The target is a bacterial adenylate kinase.

Target sequence: MKNIKRIAVIGNAGSGKSTLTRQLHNILKLPVYHLDKYYWKPGWVPVDPLEYSQLHDMLCERDEWIMDGMNLRLLLTRIDAADMIIFLDIPRYKCLWRVIKRTLMNYGKERLDSPAGCPEGFSFAFLKFLKWVWKFKKYYKPRIYNYLKIEQDFQDKMREQNDFQPKEFYVLRSQKEIDEFLKTLKS

Starting binder: MTDEQRELRNMKILYKNAAQDYKKKFGKEPSSFEELKELIKSGKLKTFDQKLKEEFGDDPFPF

Predicted complex (target, then binder):
Amino acid sequence: MKNIKRIAVIGNAGSGKSTLTRQLHNILKLPVYHLDKYYWKPGWVPVDPLEYSQLHDMLCERDEWIMDGMNLRLLLTRIDAADMIIFLDIPRYKCLWRVIKRTLMNYGKERLDSPAGCPEGFSFAFLKFLKWVWKFKKYYKPRIYNYLKIEQDFQDKMREQNDFQPKEFYVLRSQKEIDEFLKTLKS
Amino acid sequence: MTDEQRELRNMKILYKNAAQDYKKKFGKEPSSFEELKELIKSGKLKTFDQKLKEEFGDDPFPF
């Protein structure tokens, strides 16, 4: 791992993005930005899309970061700025269970990596969120793979240029693969 | 990466996503990028945002 300073961690809700992000912070000592903290106002009210995109782009310009978040509309900005992109491609039934379990375990509380004033709870909005978690495979996953493949092909073509800055790409599909990846960072 | 290189990459992503949607709907590969653009303009091939709106309604999904 050469000079890795900017890491994008992406994946479905419940895929373990926040856990991996904390583990990466402990190993690499890079600052962490949980993108949901910037997207939501108290009570699960989304911020203005333009305001969010401007803030997101400002964070990407910082020298060092680990960004935990999915937002596909802004993903290309993160891919452009990142030295490493990690996609947690965890089976949707595990993601769904982890979201439900997390909500049960934290009912009415705020998680450390959750937006301020946004406690965990069960609501109609939560049911729509569970539907999104299940439908991630249909709508988001194919597009993420296209982004990663085309960016990797573009990196391969750019290897011959003087200012080539290689990016590293990881698709991790299980806890075993995540654990093996983390072992490579510690060695 | 130059602005030109970034725009080329973005265009390739757009094409690949639209071609996958075309293949899912029509069972074959599109004949050209121009065919994909015309189908999107006419509404016969929906954009990602249109698909999400149909599935989940107008509420924003930041994830």

Every structure and binding outcome here comes from computation, and none has been measured.

Would K12A/K16A strengthen the starting binder's grip on the target?

Prediction: Yes, it strengthens binding. Both lysines sit in the binder's first helix and lie against the target's I150. As alanines, position 12 still meets I150, while position 16 keeps only its contact with the target's N146. The change also removes a positive charge near the target's K157, which may relieve repulsion, though neither mutation is tested alone. This mutant becomes the template, the best design so far, on which new mutations are made.

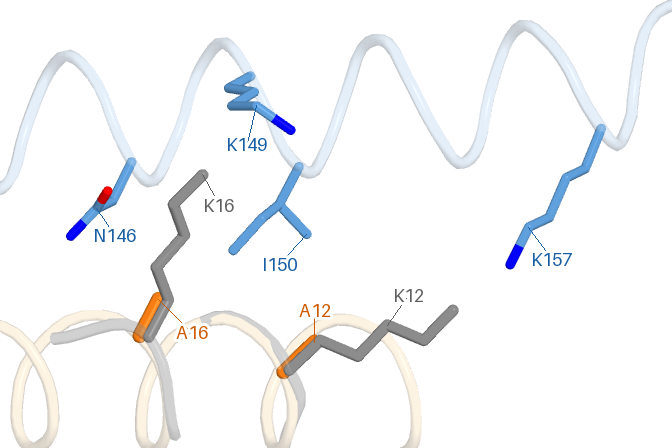
K12A/K16A, with old side chains in gray, new ones in orange and the target's N146, K149, I150 and K157 in blue. In every panel, a dashed line is a polar contact in that particular model; the description keeps to bonds found in a majority of the models.

Can the Q20A mutant out-bind the template?

Prediction: No, it falls far short. Q20, further along the first helix, hydrogen-bonds to the target's N146, whereas alanine makes no lasting contact. This position probably needs a side chain long enough to reach the target. The template keeps Q20.

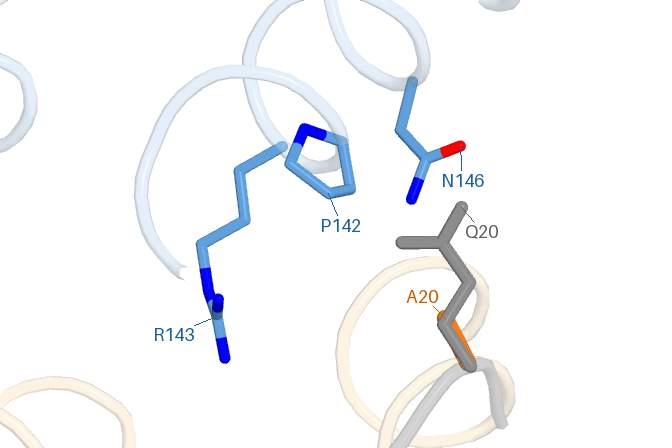
Q20A beside the target's P142, R143 and N146.

What does R6H/D49Q do to binding?

Prediction: Binding becomes weaker. Two salt bridges disappear, one from R6 in the first helix to the target's D80, the other from D49 in the third helix to the target's R73. Histidine only grazes D80, and glutamine finds no regular partner. Lost charge pairing is the likely cost, and neither mutation is kept.

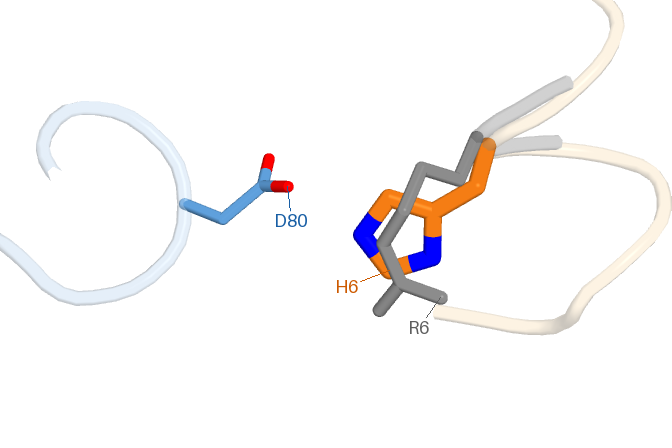
R6H next to the target's D80.

After M1L/F56Q/F63Y, does the binder hold the target more or less avidly?

Prediction: Far less avidly, it seems. In the third helix, F56 nestles among the target's K131, W132, K135 and Y139, of which glutamine retains only W132. At the binder's ends, L1 loses methionine's packing on the target's F154 and M158, and Y63 moves from the target's F129, W132 and Y140 to a patch around L35 and Y39. Shedding hydrophobic contact plausibly hurts, but the blame cannot be divided. The template stands.

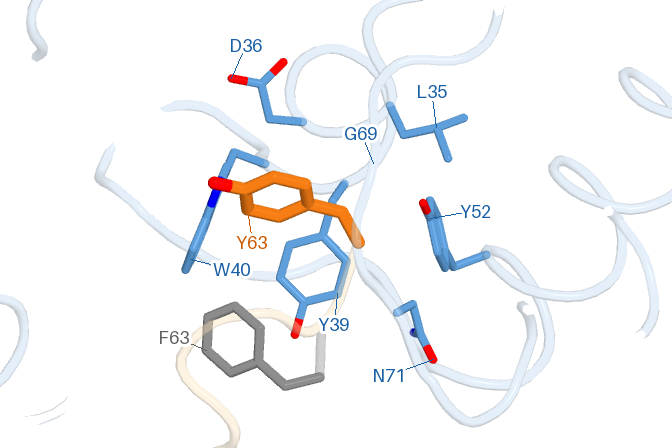
F63Y, with the old binder laid onto the new pose, near the target's L35, D36, Y39 and N71.

Is the F63W mutant worse at binding than the template?

Prediction: No, it is about equivalent. At the tip of the binder's tail, tryptophan keeps phenylalanine's contacts with the target's F129 and W132 and trades Y140 for W40. That looks like an even exchange of aromatic neighbors, and F63 stays.

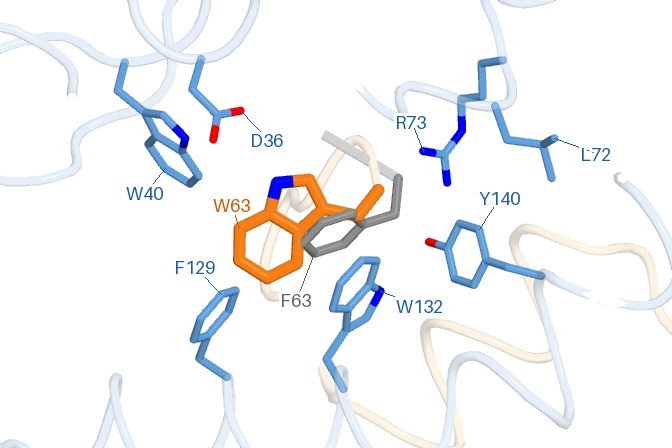
F63W among the target's W40, F129, W132 and Y140.

Would K51L tighten the binder's grip?

Prediction: Yes, it strengthens binding. Lysine and leucine at this third-helix position both rest on the target's Y139, and the binder's E55 picks up a contact with the target's K135. Leucine may be the better partner because it offers the ring a nonpolar surface without bringing positive charge toward the target's R143. K51L joins the template.

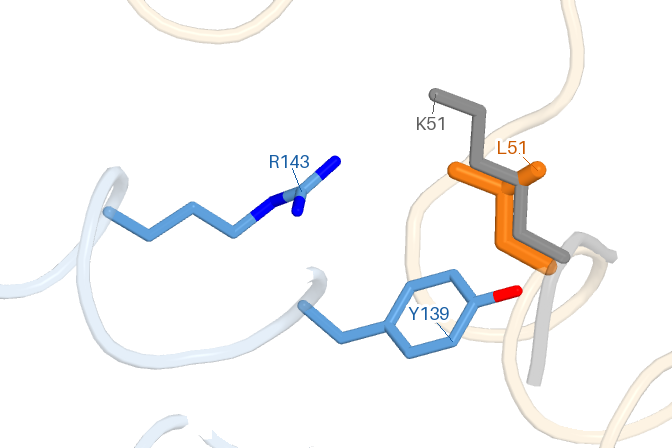
K51L beside the target's Y139 and R143.

Can N10P/Q20V out-bind the new template?

Prediction: No, it falls far short. P10 settles against the target's L76, which asparagine only brushes, and V20 exchanges the hydrogen bond to the target's N146 for contact with P142. Proline lacks the backbone hydrogen a helix relies on, and valine is also a poor helix former, so a strained first helix is a reasonable suspect. Both are dropped.

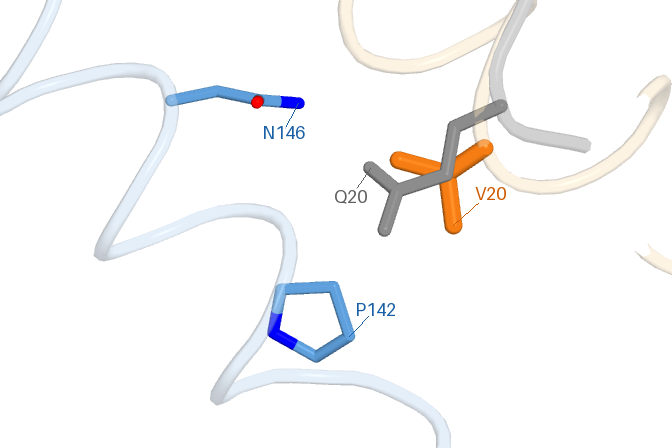
Q20V facing the target's P142 and N146.

What consequence does K24F/F48N have for binding?

Prediction: Binding becomes weaker. Position 24 in the first helix merely skims the target's K138 and P142 with either side chain. F48 in the third helix, however, touches the target's L72, Y139, Y140 and R143, and the smaller, polar asparagine loses L72 and Y140. That makes F48N the likelier cause, though it is not isolated. The template is unchanged.

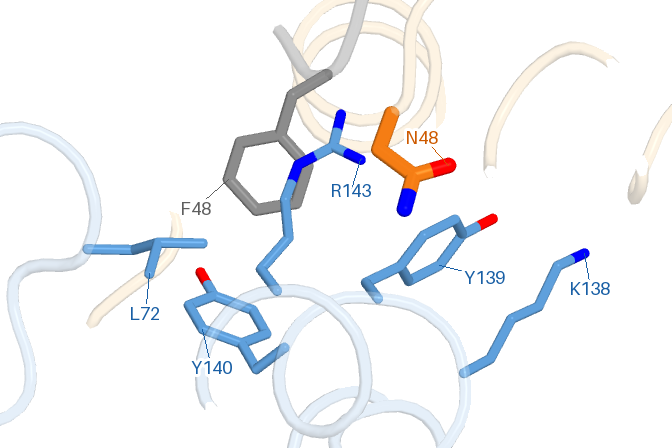
F48N among the target's L72, Y139, Y140 and R143.

With R9N/F63M, does the binder bind more or less avidly?

Prediction: Much less avidly, it seems. From the first helix, R9 forms salt bridges with the target's D80 and E151 and leans on L76 and F154. Short, neutral asparagine manages just a hydrogen bond to E151 and the F154 contact. In the tail, M63 stays on the target's M70 and adds N71. The missing salt bridges offer the simplest explanation, and the pair is set aside.

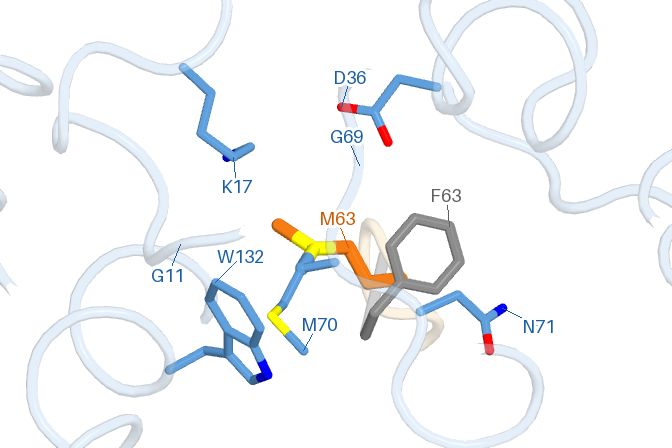
F63M near the target's D36, M70, N71 and W132.

Is the I13F mutant a worse binder than the template?

Prediction: Yes, it is far worse. I13, in the middle of the first helix, fits against the target's L76, Y147 and I150. Phenylalanine keeps these and reaches I79 and E151 too, but the binder's A16 and Q20 both lose hold of the target's N146. The ring may be too bulky, levering the neighboring stretch of helix away. I13 remains.

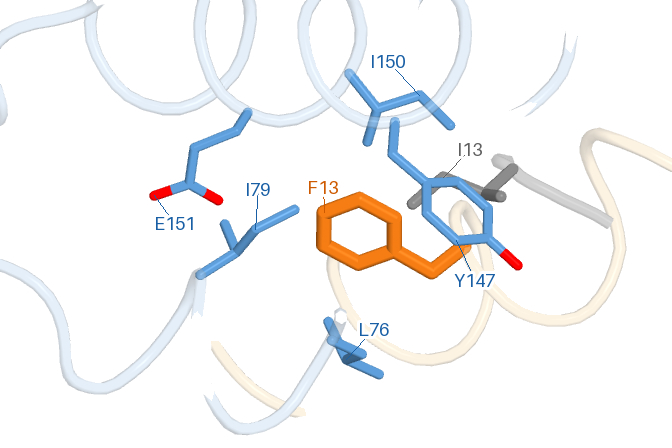
I13F among the target's L76, I79, Y147, I150 and E151.

Would Q5E strengthen the binder's hold?

Prediction: No, binding stays roughly where it is. Early in the first helix, Q5 makes glancing contact with the target's F154 and Q161, and glutamate is just as loosely placed by F154 and M158. The position seems too peripheral for the added charge to matter, and the mutation is not adopted.

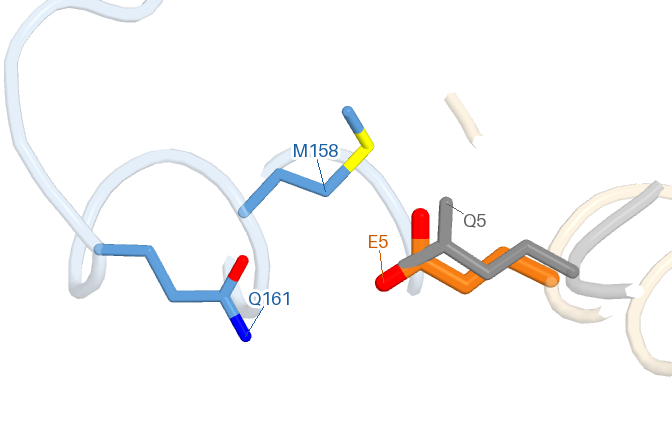
Q5E near the target's M158 and Q161.

Can R6N/N17Y/E55M bind better than the template?

Prediction: No, it falls short by a wide margin. N6 gives up the salt bridge to the target's D80. Y17, also in the first helix, leaves the target's R143 and its N146 hydrogen bond for I150. In the third helix, M55 loses glutamate's salt bridge to the target's K131 and hydrogen bond to Y139. The binder shifts on the target, perhaps because several polar anchors vanish together. None of these carries forward.

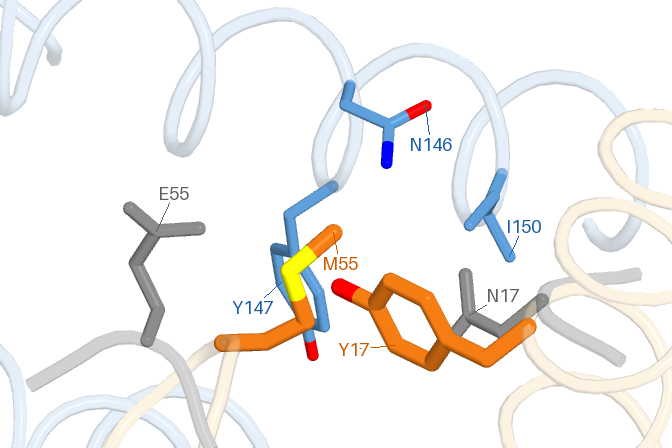
E55M and N17Y, with the old binder laid onto the new pose and the target's N146, Y147 and I150 drawn.

What effect does Q20M/S31E/I40Q have on binding?

Prediction: Binding becomes stronger. M20 gives up the hydrogen bond to the target's N146 and lies across P142 and R143 instead. A long, flexible, nonpolar side chain plausibly suits the proline ring and the arginine's carbon stem. Binder positions 31, in a loop, and 40, in the second helix, have no sustained target contact before or after, though they could contribute indirectly. All three mutations enter the template.

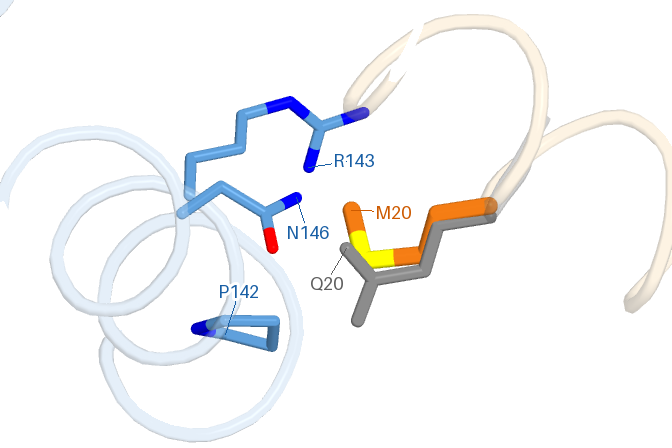
Q20M alongside the target's P142, R143 and N146.

After I13W/A16H/F63R, is binding more or less avid?

Prediction: Far less avid, it seems. W13 touches the same target residues as isoleucine, H16 moves from the target's N146 to I150, and R63 meets the target's W44 and F129. Meanwhile, the binder's M1 and R9 lose the target's M158 and L76, respectively. Crowding at position 13 would fit the I13F result, although the other mutations may share the cost. The template holds.

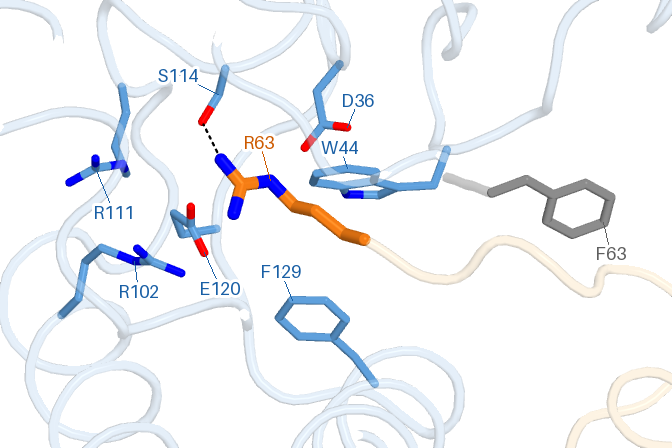
F63R, with the old binder laid onto the new pose, near the target's W44, E120 and F129.

Does N17Q/E55I/D59Y bind worse than the template?

Prediction: Yes, it is much worse. Q17 preserves the hydrogen bond to the target's N146 and adds one to the backbone of R143. But I55 loses the salt bridge to the target's K131 and the hydrogen bond to Y139, while Y59 in the tail touches the target's K128 without pairing with its charge. These target lysines appear to favor acidic partners. The mutant is discarded.

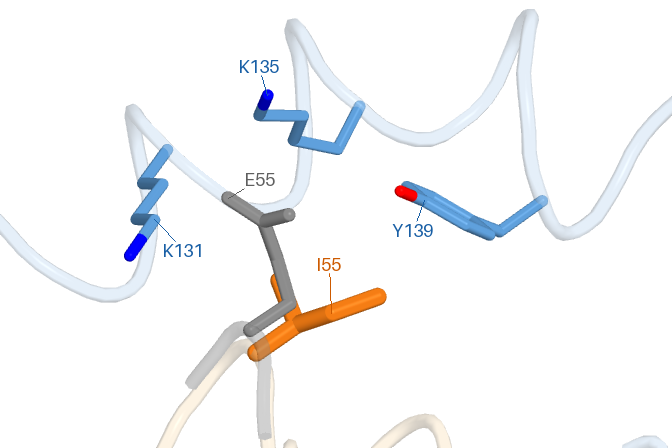
E55I beside the target's K131, K135 and Y139.

Would I13V/F63L give the binder a firmer grip?

Prediction: No, binding stays about the same. The smaller V13 keeps the target's Y147 and I150 but no longer reaches L76. L63 rests on the target's W132 and Y140, whereas the template's F63 makes only faint contacts. The effects may cancel, or both may be small. The template keeps I13 and F63.

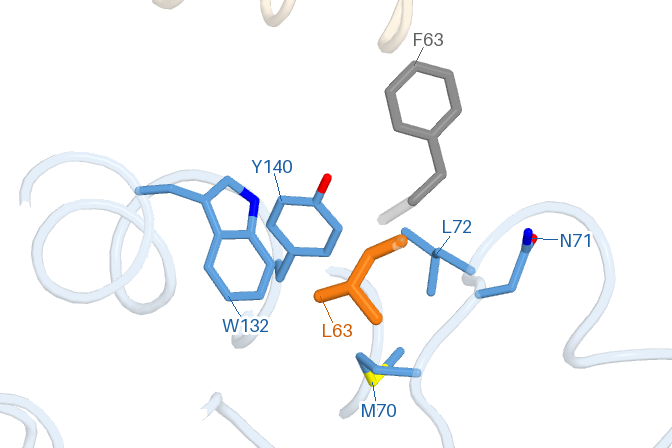
F63L among the target's M70, L72, W132 and Y140.

Can the M20Y mutant out-bind the template?

Prediction: No, it falls short. Tyrosine retains methionine's contact with the target's P142 but loses R143, and new contacts from the binder's F63 to the target's M70 and Y140 do not make up the difference. A rigid ring may follow this surface less well than a flexible chain. M20 stays.

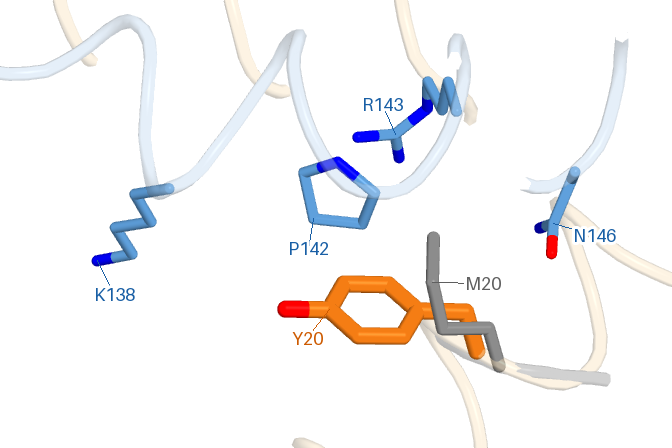
M20Y facing the target's K138, P142, R143 and N146.

What does I13W/L52Y/F63Q mean for binding?

Prediction: Binding becomes much weaker. W13 extends to the target's I79 and E151, while the binder's L8 and R9 lose the target's F154 and L76, respectively. In the third helix, leucine's packing on the target's Y139 and Y140 gives way to tyrosine's light touch on W132 and Y140. Q63 forms hydrogen bonds with the target's D36, M70 and N71. Excess bulk at binder positions 13 and 52 is a plausible cause, and the mutations are left out.

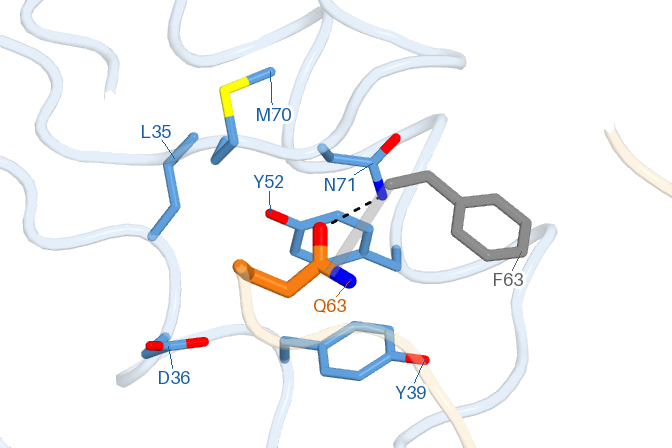
F63Q, with the old binder laid onto the new pose, near the target's D36, Y39, M70 and N71.

The best design overall is K12A/K16A/Q20M/S31E/I40Q/K51L. It is predicted to bind far better than the starting binder, with a confidently modelled interface.

Final binder: MTDEQRELRNMAILYANAAMDYKKKFGKEPESFEELKELQKSGKLKTFDQLLKEEFGDDPFPF

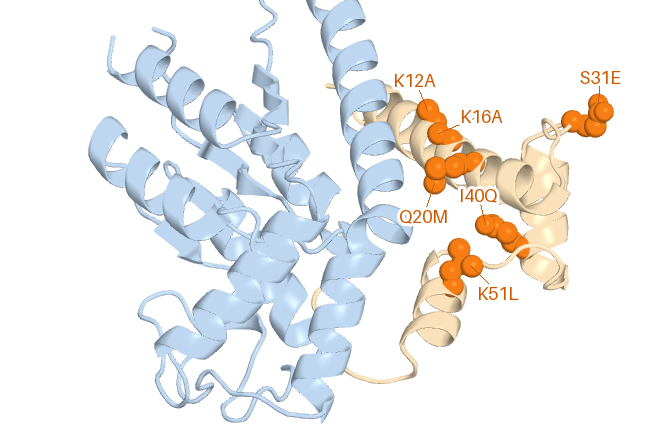
The final complex, with the target in pale blue, the binder in pale orange and side chains that differ from the start as orange spheres.

For this target, the predictions favor two helices that present snug hydrophobic side chains flanked by matching charges. On the binder's first helix, that means a modest aliphatic residue such as isoleucine at 13, against the target's L76, Y147 and I150, and arginines at 6 and 9 for the acidic patch of D80 and E151. Alanines at 12 and 16 are together preferred to lysines, and N17 supplies a hydrogen bond to the target's N146. Position 20 appears to need reach and flexibility, with methionine in the best design.

On the third helix, the predictions favor F48, L51, L52 and F56 against the target's aromatic W132, Y139 and Y140. The binder's E55 and, in the tail, D59 pair with the target's K131 and K128. Many of these preferences rest on combined mutations, so the evidence is most direct at positions 13, 20 and 51. Binder positions 5 and 63 tolerate some change without a predicted gain.

The changes to avoid are aromatic rings at 13, alanine or tyrosine at 20, and probably proline within the first helix, polar replacements for F48 or F56, and removal of the salt bridges. Touching more of the target is not enough to improve predicted binding, since a larger side chain can gain contacts while its neighbors lose theirs.